A proline flanked by methionine and asparagine sits in a loop of the target, a ricin B lectin domain-containing protein from Rhizopogon. It belongs to the site addressed here by a 79-residue minibinder.

Target: MSAFPSSGVYAIKFVKLGCYAAIPKGENILEGLYRTMEPVAIKWELKYVDESTDERVCTLTDIDSEDCLGVASVQSNMPVQRMSPTQEWKLKRTDEGFAIYQVANDITYAWSLSQAGEPVLISESMPLQSWAFE

Starting binder: MSEEAARRELAALRAEFERRRALYERGELTPEDYRAILRVLKRVVRLYDRFGGRLPGVEDLLGRVLEFLRDYQRRRRAQ

Here is the predicted structure of the unmutated complex.
């Protein structure tokens, strides 16, 4: 069981594959990328909005562009992307790290990645995938 | 990008999606076709984010692509 990360700047690793939540050159869509694929955005500033519960609420901001991570619509299979205005994400402990998610209509939509080089999508499917803040 | 250019791009994305969806319905979808649909998703989301209701048909195409992905994922789990 991992301690919640403090507010700060992190790379966000998809635990299953060891790739990172990152933005390739010329895009705004978050993808699972290895460092050797030379992403242009890979470091995210985590700031907590609410630390009073086990489901911590935060924002994730690209340190270079100051755009935040969000979704254009909260529904299954929407890609996570850099955008404005700021959106809030919830963190929940998993066995190997953290799930990152939003809730709409009592449905949990969590970051989901199938393969490196593909978009990070929000998904209502189970089980929750684990992300690590490094 | 102008609204006219966005309408042309949306039409092209719809045609590309529908061609590959037809392959899927015939059991002929390749991994390359699936990755192409993910690229369509990314571009449709860009149009949706920029134009929203000012671009007729963008929400419909987005919905169709999302529904396809849900069905694709469900069928792969069943196998």
């Amino acid at each position: 069981m991992s301690a919640f990360p403090s507010s700060g700047v992190y790379a966000i690793k998809f635990v299953k594959l060891g790739c990172y939540a990152a933005i390739p050159k010329g895009e705004n869509i978050l993808e699972g990328l290895y460092r050797t694929m030379e992403p242009v955005a890979i470091k995210w500033e985590l700031k907590y909005v609410d630390e009073s519960t086990d489901e911590r609420v935060c924002t994730l901001t690209d340190i270079d562009s100051e755009d935040c991570l969000g979704v254009a619509s909260v529904q299954s299979n929407m890609p996570v992307q850099r955008m404005s205005p700021t959106q809030e994400w919830k963190l929940k402990r998993t066995d190997e790290g953290f799930a990152i998610y939003q809730v709409a209509n009592d449905i949990t939509y969590a970051w989901s990645l199938s393969q490196a080089g593909e978009p990070v999508l929000i998904s209502e499917s189970m089980p929750l995938q684990s992300w690590a803040f490094e | 990008m102008s609204e006219e250019a966005a309408r042309r791009e949306l039409a092209a994305l719809r045609a590309e999606f529908e061609r590959r969806r037809a392959l899927y319905e015939r059991g002929e979808l390749t991994p390359e076709d699936y990755r192409a649909i993910l690229r369509v998703l990314k571009r449709v989301v860009r149009l949706y984010d920029r134009f929203g209701g000012r671009l007729p048909g963008v929400e419909d195409l987005l919905g169709r692509v999302l529904e396809f992905l849900r069905d694709y994922q469900r069928r792969r789990r069943a196998q």

All structures and binding outcomes below were computed, not measured.

Binder helix 2 rested L41 and V45 on that proline, the target's P79, while binder K42 formed salt bridges with target E27 and E31. Helix 3 lay along target Q75, N77 and M78. Each candidate was made from the best design so far, called the parent.

## Candidate 1: L41M

With L41M in place, the binder was predicted to fall far short of the parent. The helix 2 leucine had packed against target P79; methionine kept that contact and also reached P119 and L121. Touching more residues did not help, perhaps because a flexible chain costs more to immobilize than a branched one.

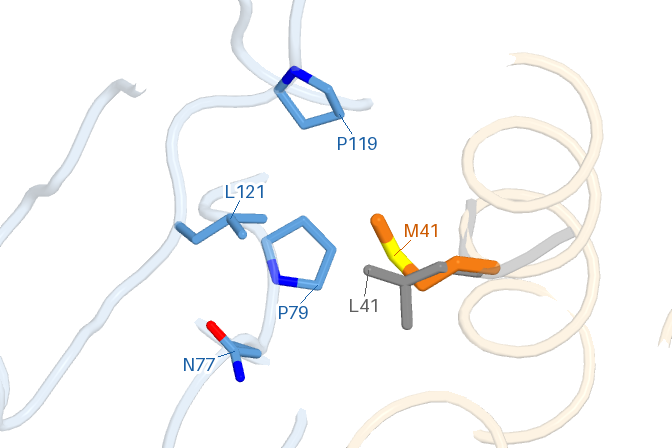
L41M near target P79, P119 and L121, with the old side chain gray, the new one orange and target residues blue. These views use one predicted model apiece and draw its polar contacts as dashes; the text follows the consensus of the predictions, so the two can differ.

## Candidate 2: D49H and R70K

Relative to the parent, D49H and R70K greatly weakened the modelled association. On helix 2, D49 had only grazed target A72, Q81 and M83, whereas histidine settled against M83. On helix 3, position 70 remained at the fringe of target N77. These small changes do not explain the loss.

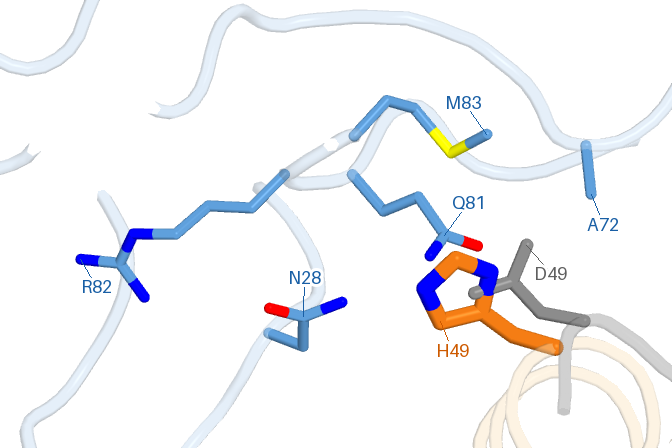
D49H beside target A72, Q81 and M83.

## Candidate 3: L41F, L66M, L69K and R70K

Next to the parent, the variant with L41F, L66M, L69K and R70K was predicted to bind far worse. It yielded no reliable pose. Three leucines that had covered target Q75, N77, M78 and P79 were replaced at once, so disrupted packing is plausible, though no single mutation can be blamed.

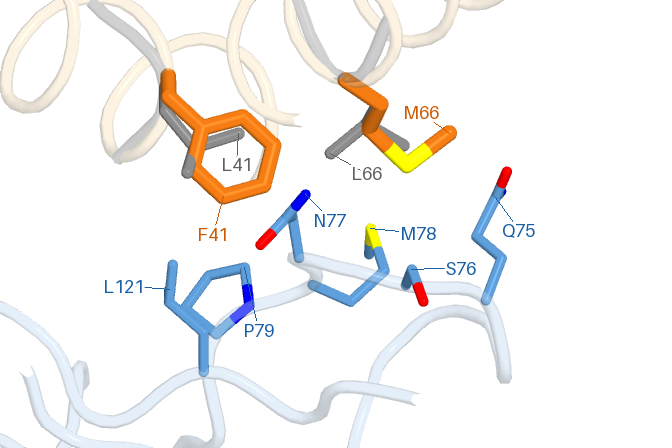
L66M and L41F overlaid on the parent's pose, near target Q75, N77, M78 and P79.

## Candidate 4: V45A

V45A was likely a major setback for computed binding. The helix 2 valine had leaned on target P79, and with alanine the binder could not be placed with confidence. Removing two methyl groups may have left too little packing in this parent.

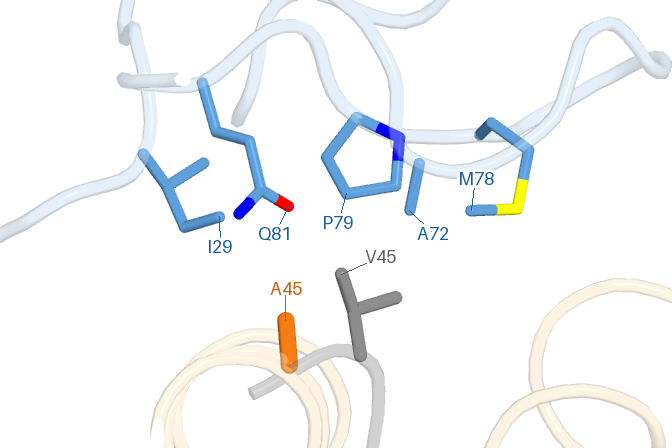
V45A beside target A72, M78 and P79.

## Candidate 5: L62Y

Here is what L62Y did to this binder: it sharply lowered predicted affinity. The helix 3 leucine had sat against target M78, and no dependable complex emerged with tyrosine. A rigid ring tipped with a hydroxyl may have been too bulky for that spot.

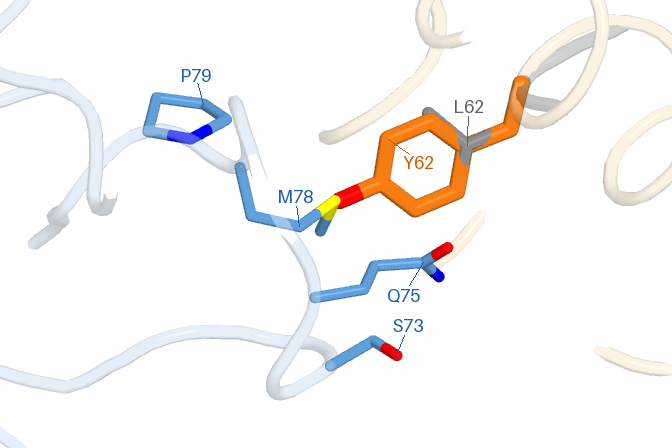
L62Y superimposed on the parent's pose, near target S73, Q75 and M78.

## Candidate 6: I37V and R46V

With I37V and R46V in place, the binder outperformed the parent in the predictions. Neither helix 2 position touched the target steadily before or after, so direct contacts do not explain the gain. Both mutations were carried forward in the new parent.

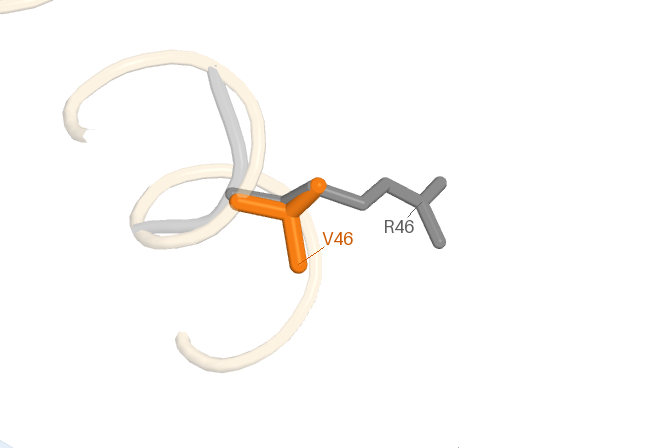
R46V, with no target residue near enough to be drawn.

## Candidate 7: L66R

Relative to the new parent, L66R severely weakened the predicted association. Arginine preserved leucine's packing against target Q75, N77 and M78, adding hydrogen bonds to Q75 and the S76 backbone. However, binder V45 lost contact with target M78. The new bonds may not have repaid that loss and the cost of partly burying a charge.

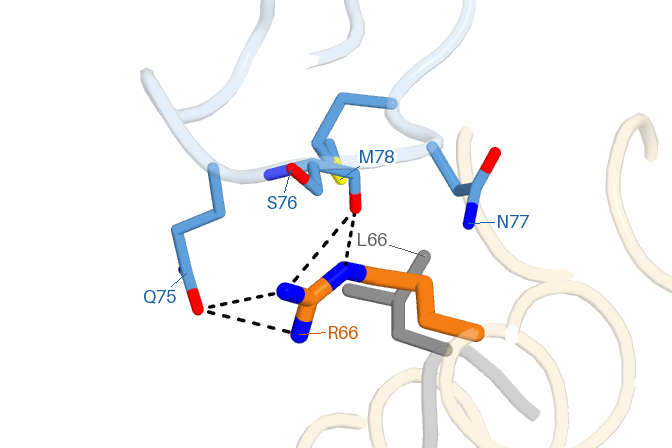
L66R beside target Q75, S76, N77 and M78.

## Candidate 8: R70V

Next to the parent, the R70V variant was expected to bind much worse. Valine packed against target N77, which arginine had only brushed, but the pose shifted. Binder Y34 gained a hydrogen bond to target E118, while binder L38 lost its packing there. Binder L41 traded target P79 for I29, and binder K42 traded packing on target P119 for E27. One local gain apparently came at the price of a better seat for helix 2.

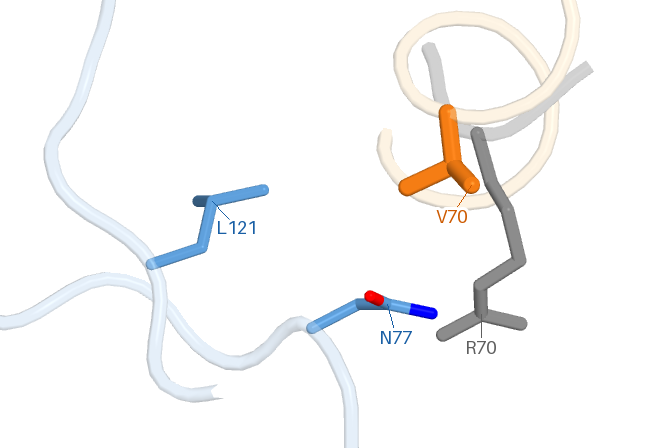
R70V near target N77 and L121, with the parent laid onto the new pose.

## Candidate 9: L41Y and L66S

L41Y with L66S was, by computation, a large setback. The leucines had met target P79 and the stretch of Q75, N77 and M78, respectively; their replacements gave no trustworthy pose. Tyrosine might have crowded its site, or small, polar serine might have left a gap.

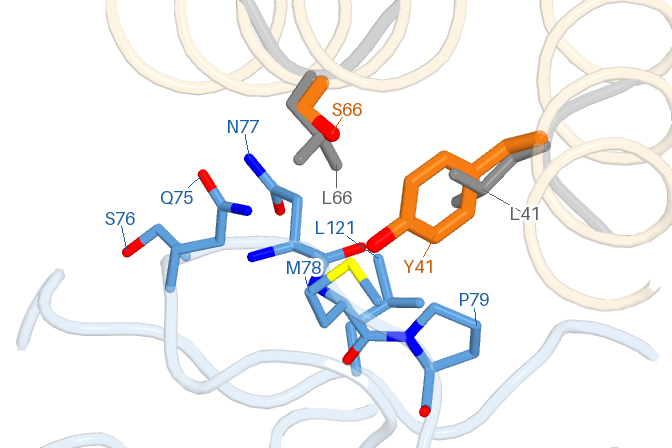
L41Y and L66S overlaid on the parent's pose, near target Q75, N77, M78 and P79.

## Candidate 10: D49Y

The effect of D49Y was to raise predicted affinity. In the parent, aspartate had hydrogen-bonded to target Q81. Tyrosine instead lay against target M83 and bonded to the S84 backbone. Histidine had also reached M83 in candidate 2, so the advantage may lie in combining a ring with a far-reaching hydroxyl. D49Y joined the parent.

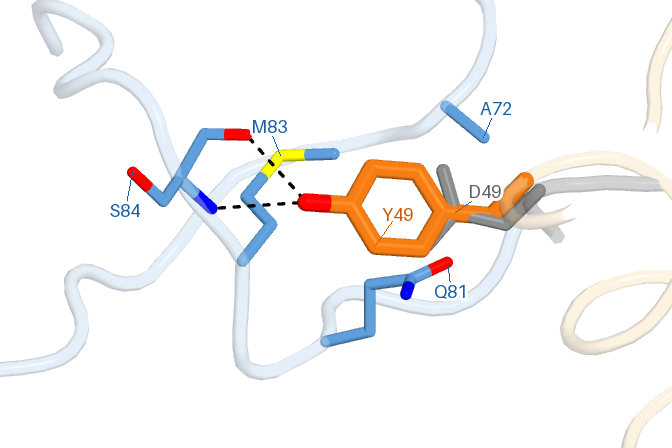
D49Y beside target Q81, M83 and S84.

## Candidate 11: K42A, Y48R, Y49D and L66F

With K42A, Y48R, Y49D and L66F in place, the binder was predicted to underperform the parent badly. It adopted a different pose. Binder A42 contacted target I29 and Q81, but lysine's salt bridges were gone. Binder R48 merely skimmed target M83, whereas tyrosine had rested on A72. Binder D49 held target S84 but lost M83, and binder F66 met target A72, S73 and M78. Losing the charge pairs plausibly contributed, although it was not tested alone.

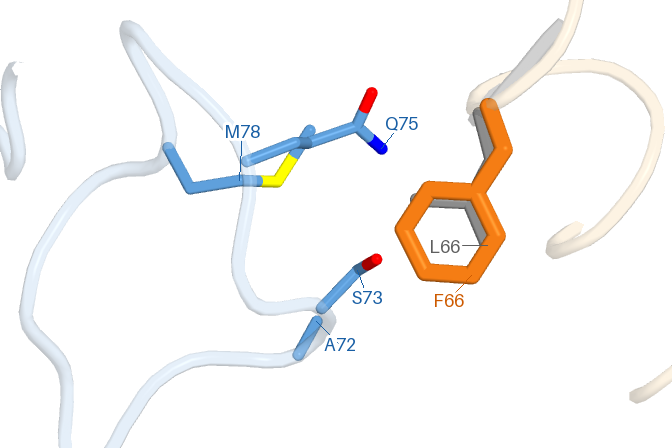
L66F near target A72, S73 and M78, with the parent laid onto the new pose.

## Candidate 12: K42W, Y49N, L66P and Q73E

Relative to the parent, K42W, Y49N, L66P and Q73E drastically weakened the computed association. No convincing complex was found. Tryptophan could not supply lysine's charge, asparagine lacked tyrosine's ring, and proline tends to break helices. Binder Q73 had also hydrogen-bonded to target N77, so any of the four could have mattered.

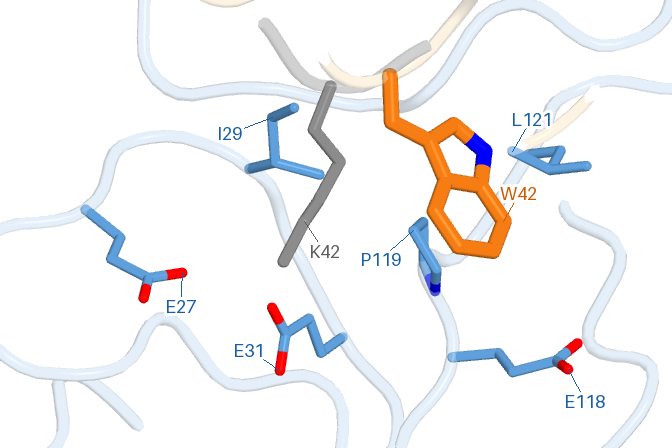
K42W beside target E27, I29, E31 and P119.

## Candidate 13: Y34R and L66R

Next to the parent, the variant with Y34R and L66R was predicted to bind far worse, and its placement was uncertain. On helix 2, Y34 had scarcely reached target E118, whereas binder L66 had packed into the loop around target M78. L66R had already hurt on its own, making it the likelier cause.

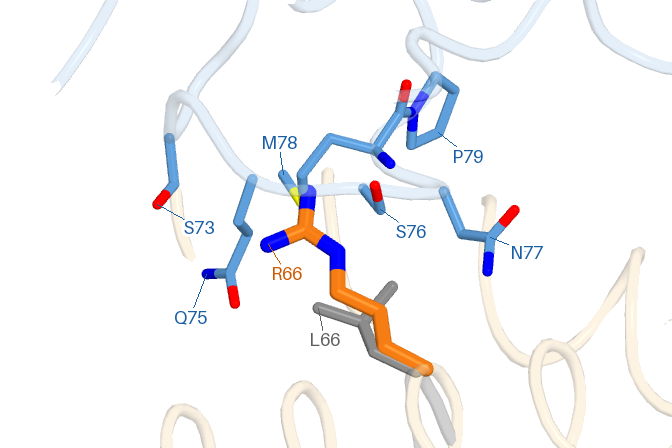
L66R superimposed on the parent's pose, near target Q75, S76, N77 and M78.

## Candidate 14: L41Y, V45R, Y49E and R70S

Together, L41Y, V45R, Y49E and R70S were likely a severe setback for modelled binding. No reliable pose resulted. Both aliphatic partners of target P79 became larger and more polar, and the ring against target M83 disappeared. Binder R70 had made only glancing contact, but its replacement cannot be cleared either.

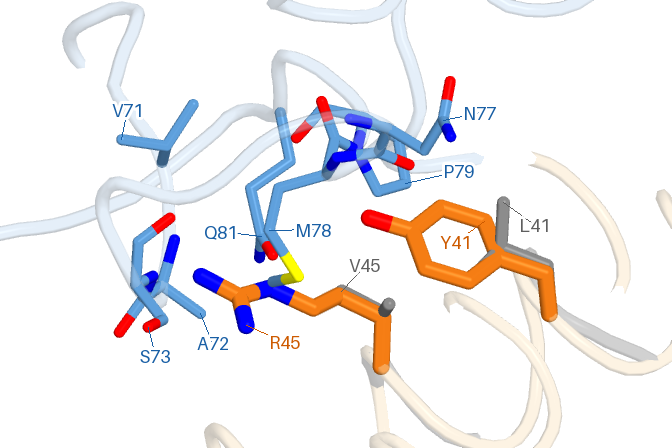
V45R and L41Y overlaid on the parent's pose, near target A72, M78 and P79.

## Candidate 15: Y34L, Y48K, L62Q and L66F

Here is what Y34L, Y48K, L62Q and L66F did: they steeply lowered expected affinity. The binder's position could not be resolved. Position 34 had been peripheral, but binder Y48 had covered target A72, and both leucines had contacted target M78. Lysine and glutamine probably suited those nonpolar surfaces poorly, and phenylalanine may have fitted awkwardly.

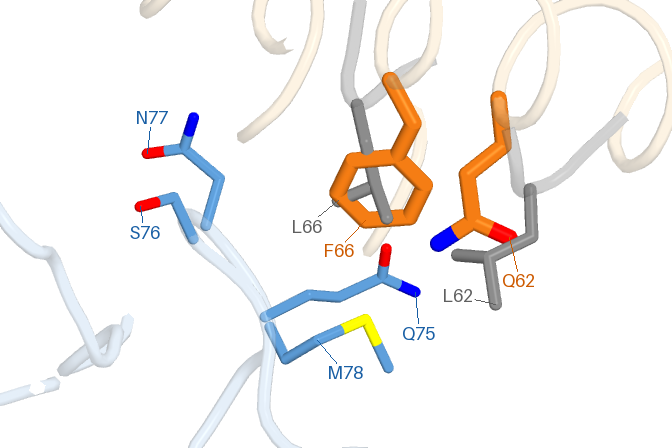
L66F and L62Q beside target Q75, N77 and M78.

## Candidate 16: P31E, Y34R, V45A and R77A

With P31E, Y34R, V45A and R77A in place, the binder was predicted to outperform the parent, and all four were kept. Binder R34 formed a salt bridge with target E118, which tyrosine had only grazed. Binder E31, replacing a helix 2 proline with no stable contact, brought a potentially repulsive charge near that same glutamate. Binder A45 retained target P79 but lost M78, and on helix 3, R77A removed a faint contact with target S125.

The salt bridge may have outweighed the costs, but no variant isolated it. V45A had been very damaging alone in the starting binder, which suggests that its effect depended on the surrounding sequence or was offset here.

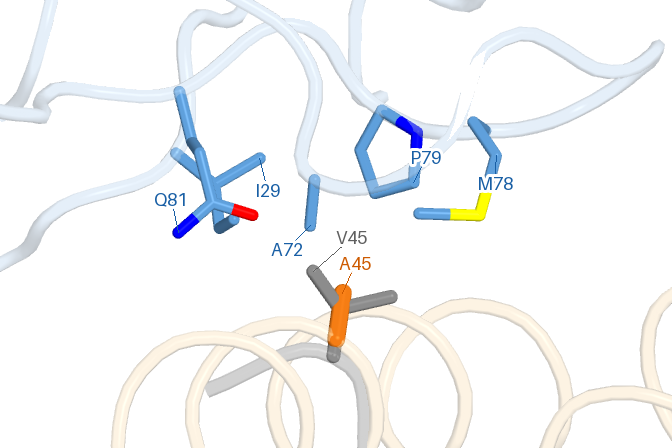
V45A near target I29, M78 and P79.

## What the target wants

The best design overall carried P31E, Y34R, I37V, V45A, R46V, D49Y and R77A. It was predicted to bind far better than the start, through a confidently modelled interface.

Final binder: MSEEAARRELAALRAEFERRRALYERGELTEEDRRAVLRVLKRVAVLYYRFGGRLPGVEDLLGRVLEFLRDYQRRRAAQ

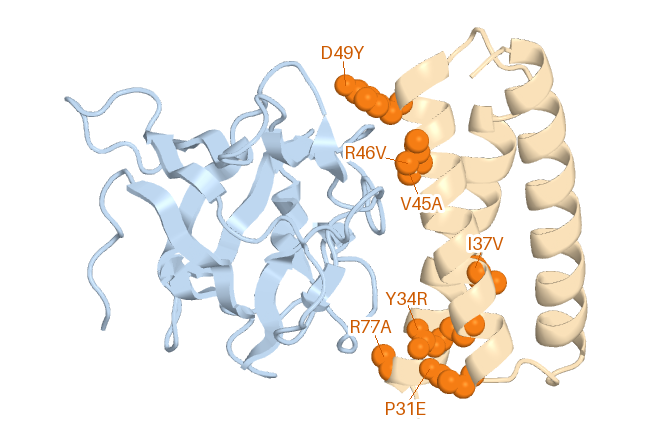
The final complex, with the target pale blue, the binder pale orange and side chains that differ from the start as orange spheres.

The predictions favored aliphatic side chains along the target's proline-bearing loop: binder L41 on target P79, binder L62 and L66 on target M78, and binder L69 on target N77, where binder Q73 added a hydrogen bond. Position 45 suited a small nonpolar residue, with alanine tolerated only alongside other mutations. Binder L38 and V46 extended the packing to target P119 and I29, respectively.

Around this core, they favored positive charges facing glutamates, with binder K42 at target E27 and E31, and probably binder R34 at target E118. Tyrosines completed the interface: binder Y48 on target A72, and binder Y49 spanning target M83 and the S84 backbone.

They disfavored designs that exchanged the core leucines for aromatic, charged or flexible residues, removed K42 or replaced R70, though many of those mutations were tested only in groups. Extra contacts were no guarantee of better predicted binding, especially when they displaced existing packing.